# Design review: an antibody Fv against Tha p 1

The target was the allergen Tha p 1 from Thaumetopoea pityocampa: GETYSDKYDTIDVNEVLQSERLLKGYVECLLDKGRCTPDGKELKDTLPDALEHECSKCTEKQKSGADTVIRHLVNKRPELWKELAVKYDPENIYQERYKDRLESVKEH

The starting binder was this Fv: VH: EVQLVQSGAEVKKPGSSVKVSCKASGYTFSRSLLSWVRQAPGQGLEWMGEILPGFGRTYYAQKFQGRVTITADESTSTAYMELSSLRSEDTAVYYCARGLDSPGKGAYWGQGTLVTVSS VL: NFMLTQPHSVSESPGKTVTISCTRSSGDIGSSLVQWYQQRPGSAPTTVIYRDDERPSGVPDRFSGSIDSSSNSASLTISGLKTEDEADYYCQSYDSSSDSHVFGGGTKLTVL

Binder residues are marked HC (heavy chain) or LC (light chain), and unmarked residues belong to the target. Numbering is sequential along each chain, with no antibody scheme. All structures and binding outcomes were computed predictions without experimental support.

The site centered on a largely helical stretch from Glu15 to Leu22, flanked by loops bearing Ile11 and Thr37. In the starting model, Arg21 formed salt bridges with HC Glu50 and LC Asp99 while resting against HC Leu33 and HC Tyr59. HC Leu52 lay on Leu22, HC Phe55 on Thr37 and HC Arg31 on Ile11, and CDR-H3 covered Glu15, Gln18 and Ser19. Each mutant was built on and compared with the best design so far, called the reference.

## Mutant 1

Checked in silico, HC Gly99 to Tyr, LC Leu33 to Pro and LC Asp99 to Glu together looked like a large downgrade. Only LC Asp99 had made steady contact, holding Arg21 through a salt bridge and a backbone hydrogen bond. Glutamate kept the charge on a longer side chain, but the mutant could not be placed reliably, and no single edit could be blamed.

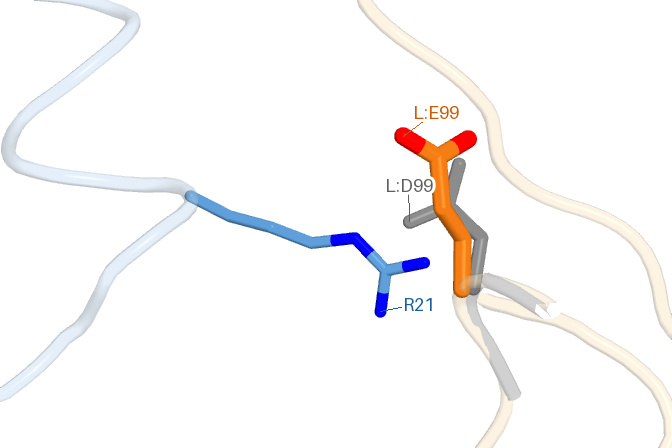
LC Asp99 (gray) to Glu (orange) near target Arg21 (blue), with the old binder laid onto the new pose. Here and below, any dashes link polar atoms that lie close in one sampled model; a bond that most other predictions lack is treated as absent in the text.

## Mutant 2

HC Arg31 to Ser, HC Leu100 to Gly, HC Ala107 to Asn and LC Asp99 to Glu were predicted to make the Fv bind worse. The set altered residues that had met Ile11 and Arg21, along with two CDR-H3 positions lacking steady contacts. The resulting pose was too uncertain to show which change mattered.

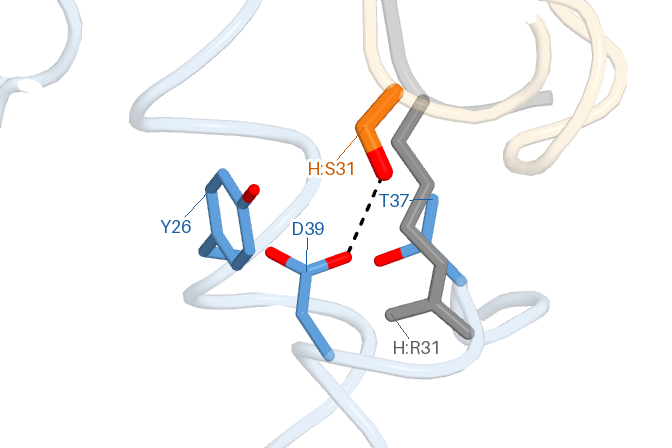
HC Arg31 to Ser, overlaid on the new pose near target Tyr26, Thr37 and Asp39.

## Mutant 3

The computed outcome of HC Leu100 to Gly alone was a greatly destabilized complex. The leucine had no steady target partner, so direct contacts did not explain why the pose became unreliable. Glycine removes bulk and frees the backbone, which may have loosened CDR-H3.

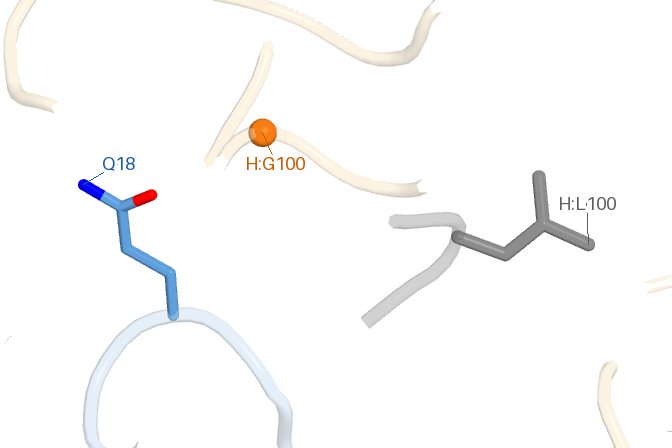
HC Leu100 to Gly, overlaid on the new pose near target Gln18.

## Mutant 4

The HC Asp101 to Leu variant performed far worse than the reference in the predictions. The aspartate had rested against Ser19 and hydrogen-bonded to it. A leucine side chain cannot make that bond, which may partly explain why no dependable pose emerged.

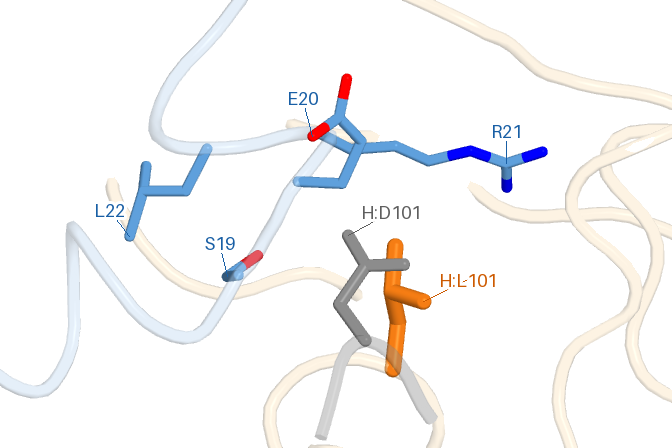
HC Asp101 to Leu with target Ser19, Glu20, Arg21 and Leu22.

## Mutant 5

Bearing HC Arg57 to Tyr, HC Arg98 to His, LC Leu33 to Tyr and LC Asp99 to Gln, the Fv was expected to bind far less strongly. HC Arg98 had paired with Glu15 and LC Asp99 with Arg21, whereas HC Arg57 only grazed Arg35 and LC Leu33 had no steady contact. Mostly neutral histidine and uncharged glutamine are poor substitutes in salt bridges, a plausible cause that the uncertain pose could not confirm.

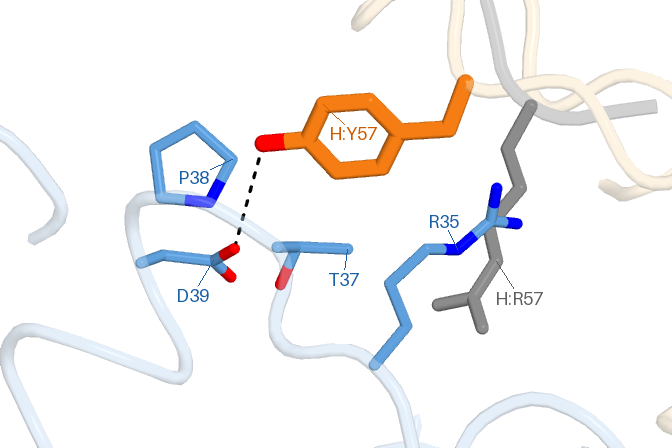
HC Arg57 to Tyr with target Arg35, Thr37, Pro38 and Asp39.

## Mutant 6

In silico, LC Tyr94 to Trp looked like a wash. The tyrosine had leaned on Glu20, while the larger ring lay against Arg21. Elsewhere, HC Arg31 gained a salt bridge with Asp39. Either aromatic seemed acceptable here, and the reference kept its tyrosine.

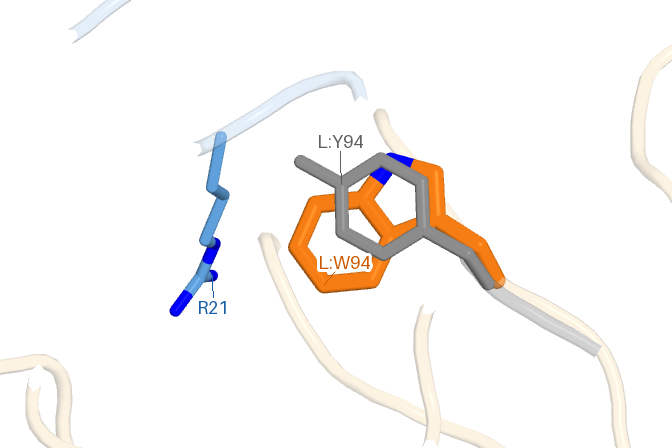
LC Tyr94 to Trp, overlaid on the new pose near target Arg21.

## Mutant 7

HC Tyr59 to Ser made predicted binding far worse. The tyrosine had lain against Arg21, and the serine mutant found no convincing placement. An aromatic ring offers arginine a broad face, so the ring was probably what mattered, since serine retained a hydroxyl but little reach or surface.

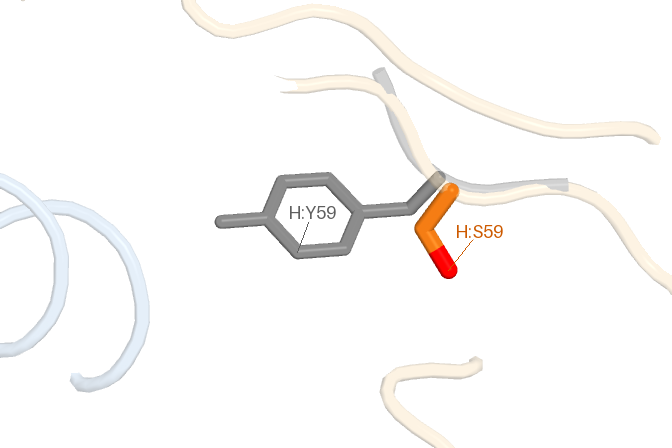
HC Tyr59 to Ser, overlaid on the new pose, with no target residue close enough to draw.

## Mutant 8

Combining HC Arg31 to Ser, HC Leu100 to Gly and HC Asp101 to Leu left the modelled stability about unchanged, and the reference stood. HC Ser31 exchanged the Ile11 contact for hydrogen bonds to Tyr26, Thr37 and Asp39, while HC Leu101 lost Ser19 and HC Gly100 had no steady partner. The pose shifted, bringing HC Leu52 onto Arg21 and HC Lys105 onto Asp12, but breaking the LC Asp99 salt bridge and the HC Gly104 backbone bond to Gln18.

Each CDR-H3 edit had been very damaging alone. The serine's bonds may have compensated, but in any case the effects did not simply add.

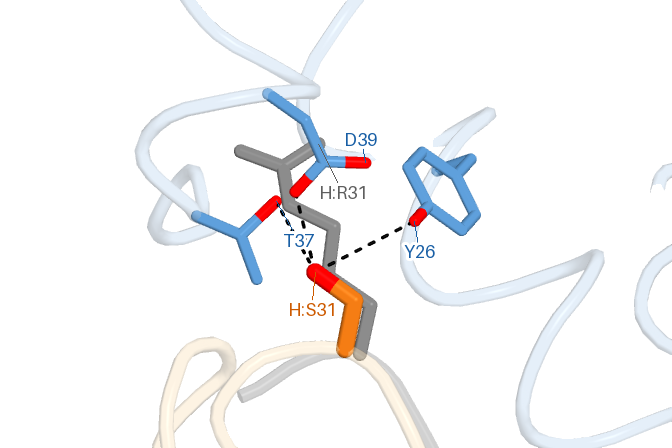
HC Arg31 to Ser with target Tyr26, Thr37 and Asp39, the old binder superimposed on the new pose.

## Mutant 9

The variant with HC Arg31 to Ser, HC Arg57 to Lys and LC Asp99 to Glu was predicted to perform better than the reference, and replaced it. HC Ser31 left Ile11 and hydrogen-bonded to Tyr26 and Asp39, suggesting that a small hydroxyl suited this polar patch. Where HC Arg57 had brushed the like-charged Arg35, lysine formed a salt bridge with Glu28.

LC Glu99 kept the backbone bond to Arg21 but lost the salt bridge, and HC Leu52 gained contact with Arg21. The HC edits offered the likelier explanation, though none of the three was isolated.

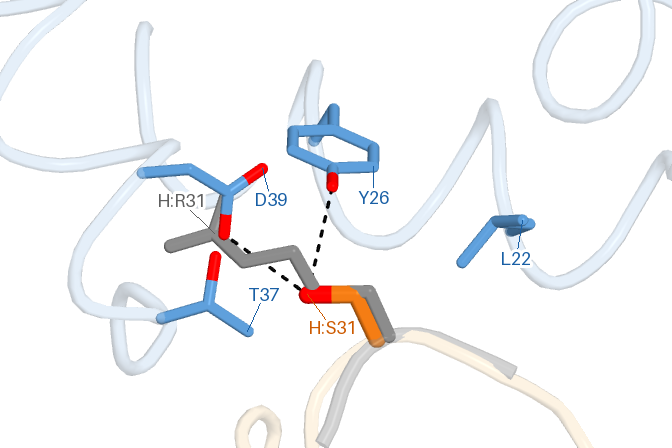
HC Arg31 to Ser, overlaid on the new pose near target Leu22, Tyr26, Thr37 and Asp39.

## Mutant 10

Carrying LC Leu33 to Pro, the Fv was predicted to bind slightly more strongly and became the reference. Neither side chain touched the target steadily, although LC Tyr94 now settled against Arg21. Proline restricts the backbone and may have adjusted CDR-L1 and its neighbors, so any benefit appeared indirect.

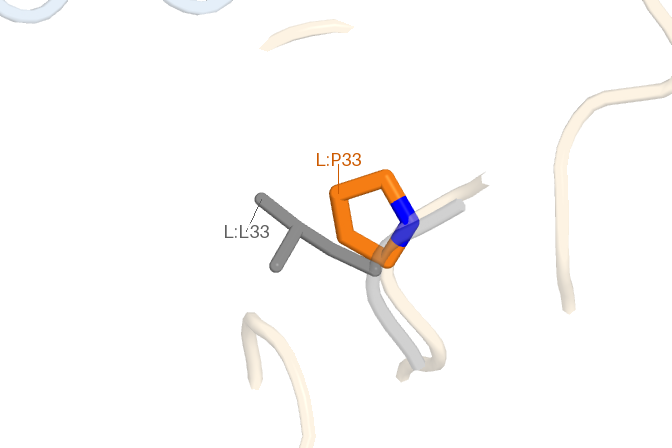
LC Leu33 to Pro, with no target residue close enough to draw.

## Mutant 11

Assessed computationally, HC Ser31 to Leu, HC Leu33 to Asp, HC Phe55 to Asp and HC Tyr59 to Gly looked like a severe downgrade. In the reference, HC Leu33 and HC Tyr59 lay against Arg21, HC Phe55 covered Gly25, Tyr26 and Thr37, and HC Ser31 made only glancing contacts. No trustworthy pose remained. Stripping so much nonpolar surface probably cost more than a new acid near Arg21 could repay.

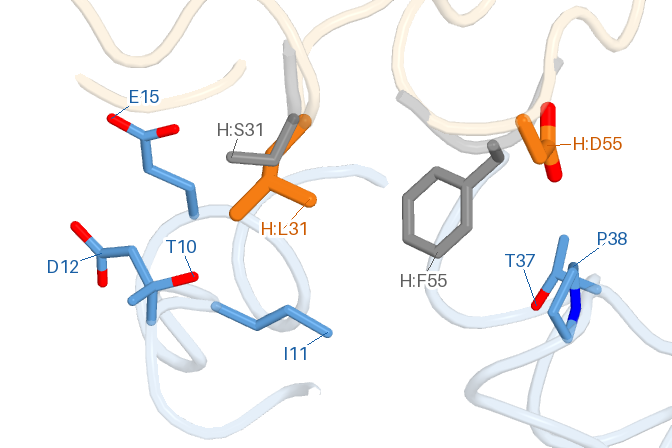
HC Ser31 to Leu and HC Phe55 to Asp, overlaid on the new pose near target Thr10, Ile11, Asp12, Glu15, Thr37 and Pro38.

## Mutant 12

HC Leu100 to Gly, applied to the updated reference, made computed binding worse. Neither residue had steady target contact. HC Glu50 lost its packing against Arg21, while HC Thr28 reached Ile11 and HC Ser102 bonded to the Gln18 backbone. These scattered changes were consistent with a role for the leucine in shaping the loop.

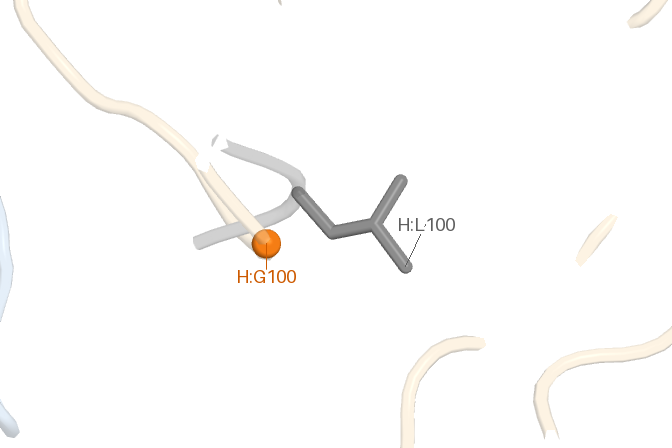
HC Leu100 to Gly, with no target residue near enough to show.

## Mutant 13

The predicted outcome of HC Asp101 to Leu on this reference was a less stable complex. Leucine still touched Ser19 but gave up the hydrogen bond. Packing by HC Glu50 and LC Tyr94 against Arg21, and by LC Arg51 against Gln18, also disappeared. Gains elsewhere, including a salt bridge from LC Arg51 to Asp12, apparently did not cover the losses.

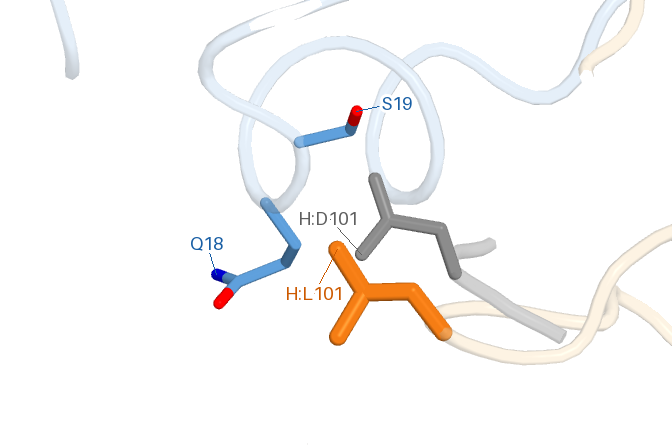
HC Asp101 to Leu, overlaid on the new pose near target Gln18 and Ser19.

## Mutant 14

The variant combining HC Gly99 to Tyr, HC Gly104 to Thr, LC Asp28 to Ser and LC Ser32 to Asn performed better in the models and became the reference. The glycines had offered little or no contact. HC Tyr99 now lay against Glu15 and Ser19 and hydrogen-bonded to the Glu15 backbone, while HC Thr104 both touched and hydrogen-bonded to Glu15.

Nearby, HC Ser102 bonded to Glu15 and HC Pro103 met Gln18. The HC Asp101 bond to Ser19 was lost, as was packing by HC Glu50 and LC Arg51. Neither LC edit made steady contact, so fuller coverage of the helix by CDR-H3 was the likely, though unisolated, cause. The same tyrosine had been in mutant 1, showing that a poor combination need not condemn each member.

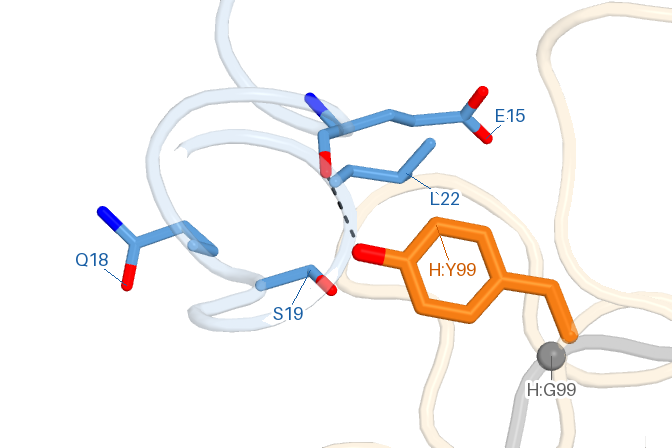
HC Gly99 to Tyr with target Glu15, Gln18, Ser19 and Leu22.

## Mutant 15

With HC Thr28 to Val, HC Arg98 to Tyr and HC Tyr99 to Lys, the Fv was expected to bind much less strongly. HC Val28 only skimmed Ile11, where threonine had packed, and HC Tyr98 barely reached Glu15, the arginine's salt-bridge partner. HC Lys99 formed its own bridge to Glu15 but lacked the tyrosine's backbone bond and Ser19 contact, and HC Pro103 came away from Glu15 and Gln18. Charge pairing alone seemed unable to replace a close fit.

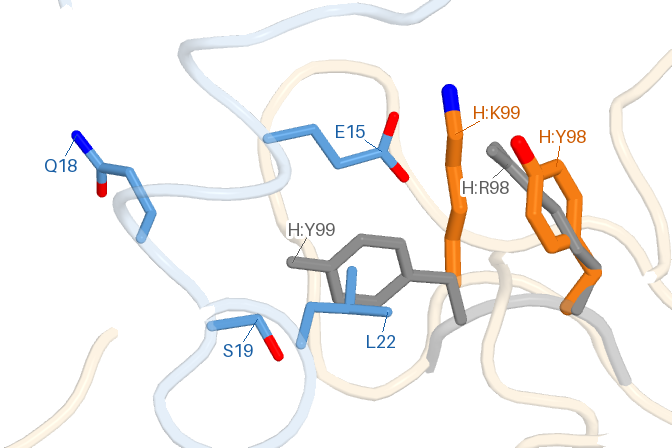
HC Tyr99 to Lys and HC Arg98 to Tyr with target Glu15, Gln18, Ser19 and Leu22.

## Mutant 16

Checked in silico, HC Leu52 to Phe, HC Tyr99 to Gly and HC Thr104 to Gly looked like a large downgrade. Restoring the glycines removed both positions' hold on Glu15, which HC Pro103 also lost. HC Phe52 kept Leu22 but no longer met Arg21, and new contacts elsewhere with Gln18, Arg35 and Pro38 did not make up the difference. This supported the CDR-H3 reading of mutant 14, although the phenylalanine may have shared the blame.

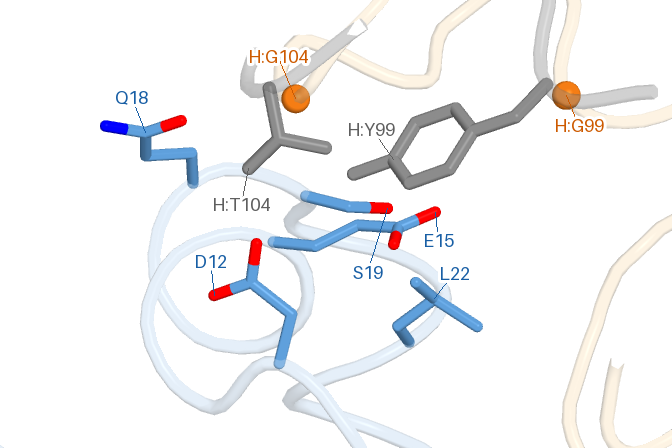
HC Tyr99 to Gly and HC Thr104 to Gly with target Asp12, Glu15, Gln18, Ser19 and Leu22.

## The resulting design

Mutant 14 was the best overall, with a confidently modelled interface and predicted binding far better than the start. It carried forward HC Ser31, HC Lys57 and LC Glu99 from mutant 9 and LC Pro33 from mutant 10, and added HC Tyr99, HC Thr104, LC Ser28 and LC Asn32.

Its sequence was: VH: EVQLVQSGAEVKKPGSSVKVSCKASGYTFSSSLLSWVRQAPGQGLEWMGEILPGFGKTYYAQKFQGRVTITADESTSTAYMELSSLRSEDTAVYYCARYLDSPTKGAYWGQGTLVTVSS VL: NFMLTQPHSVSESPGKTVTISCTRSSGSIGSNPVQWYQQRPGSAPTTVIYRDDERPSGVPDRFSGSIDSSSNSASLTISGLKTEDEADYYCQSYDSSSESHVFGGGTKLTVL

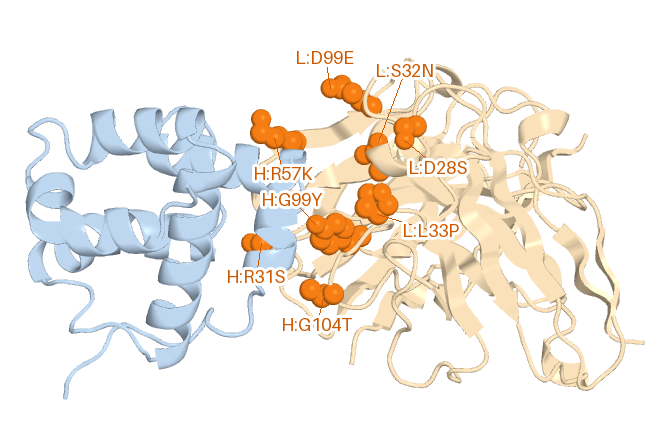
The final complex, with the target pale blue, the binder pale orange and side chains that differ from the start as orange spheres.

## What the predictions favored

The predictions favored an HC-led interface built around Glu15 and Arg21, each met by an opposite charge and close packing. Glu15 took a salt bridge from HC Arg98, an aromatic partner in HC Tyr99, small hydroxyls at HC Ser102 and HC Thr104, and the ring of HC Pro103. Arg21 took an acid at HC Glu50, aliphatic and aromatic surfaces from HC Leu52 and HC Tyr59, and a backbone bond from LC Glu99.

Around these, the favored design placed aromatic HC Phe55 over Leu22, Gly25, Tyr26 and Thr37, small polar HC Ser31 by Tyr26 and Asp39, and positive HC Lys57 by Glu28. HC Thr28 rested on Ile11, and LC Arg51 hydrogen-bonded to Gln18. Many of these preferences came from modelled contacts or grouped edits.

Single edits argued most directly against serine at HC 59, glycine at HC 100 and leucine at HC 101, although the last two were tolerated in one combination. Grouped edits also cautioned against replacing HC Arg98, putting acids at HC 33 and HC 55, or returning HC 99 and HC 104 to glycine. Even a loop residue with no steady target contact was not necessarily safe to trim.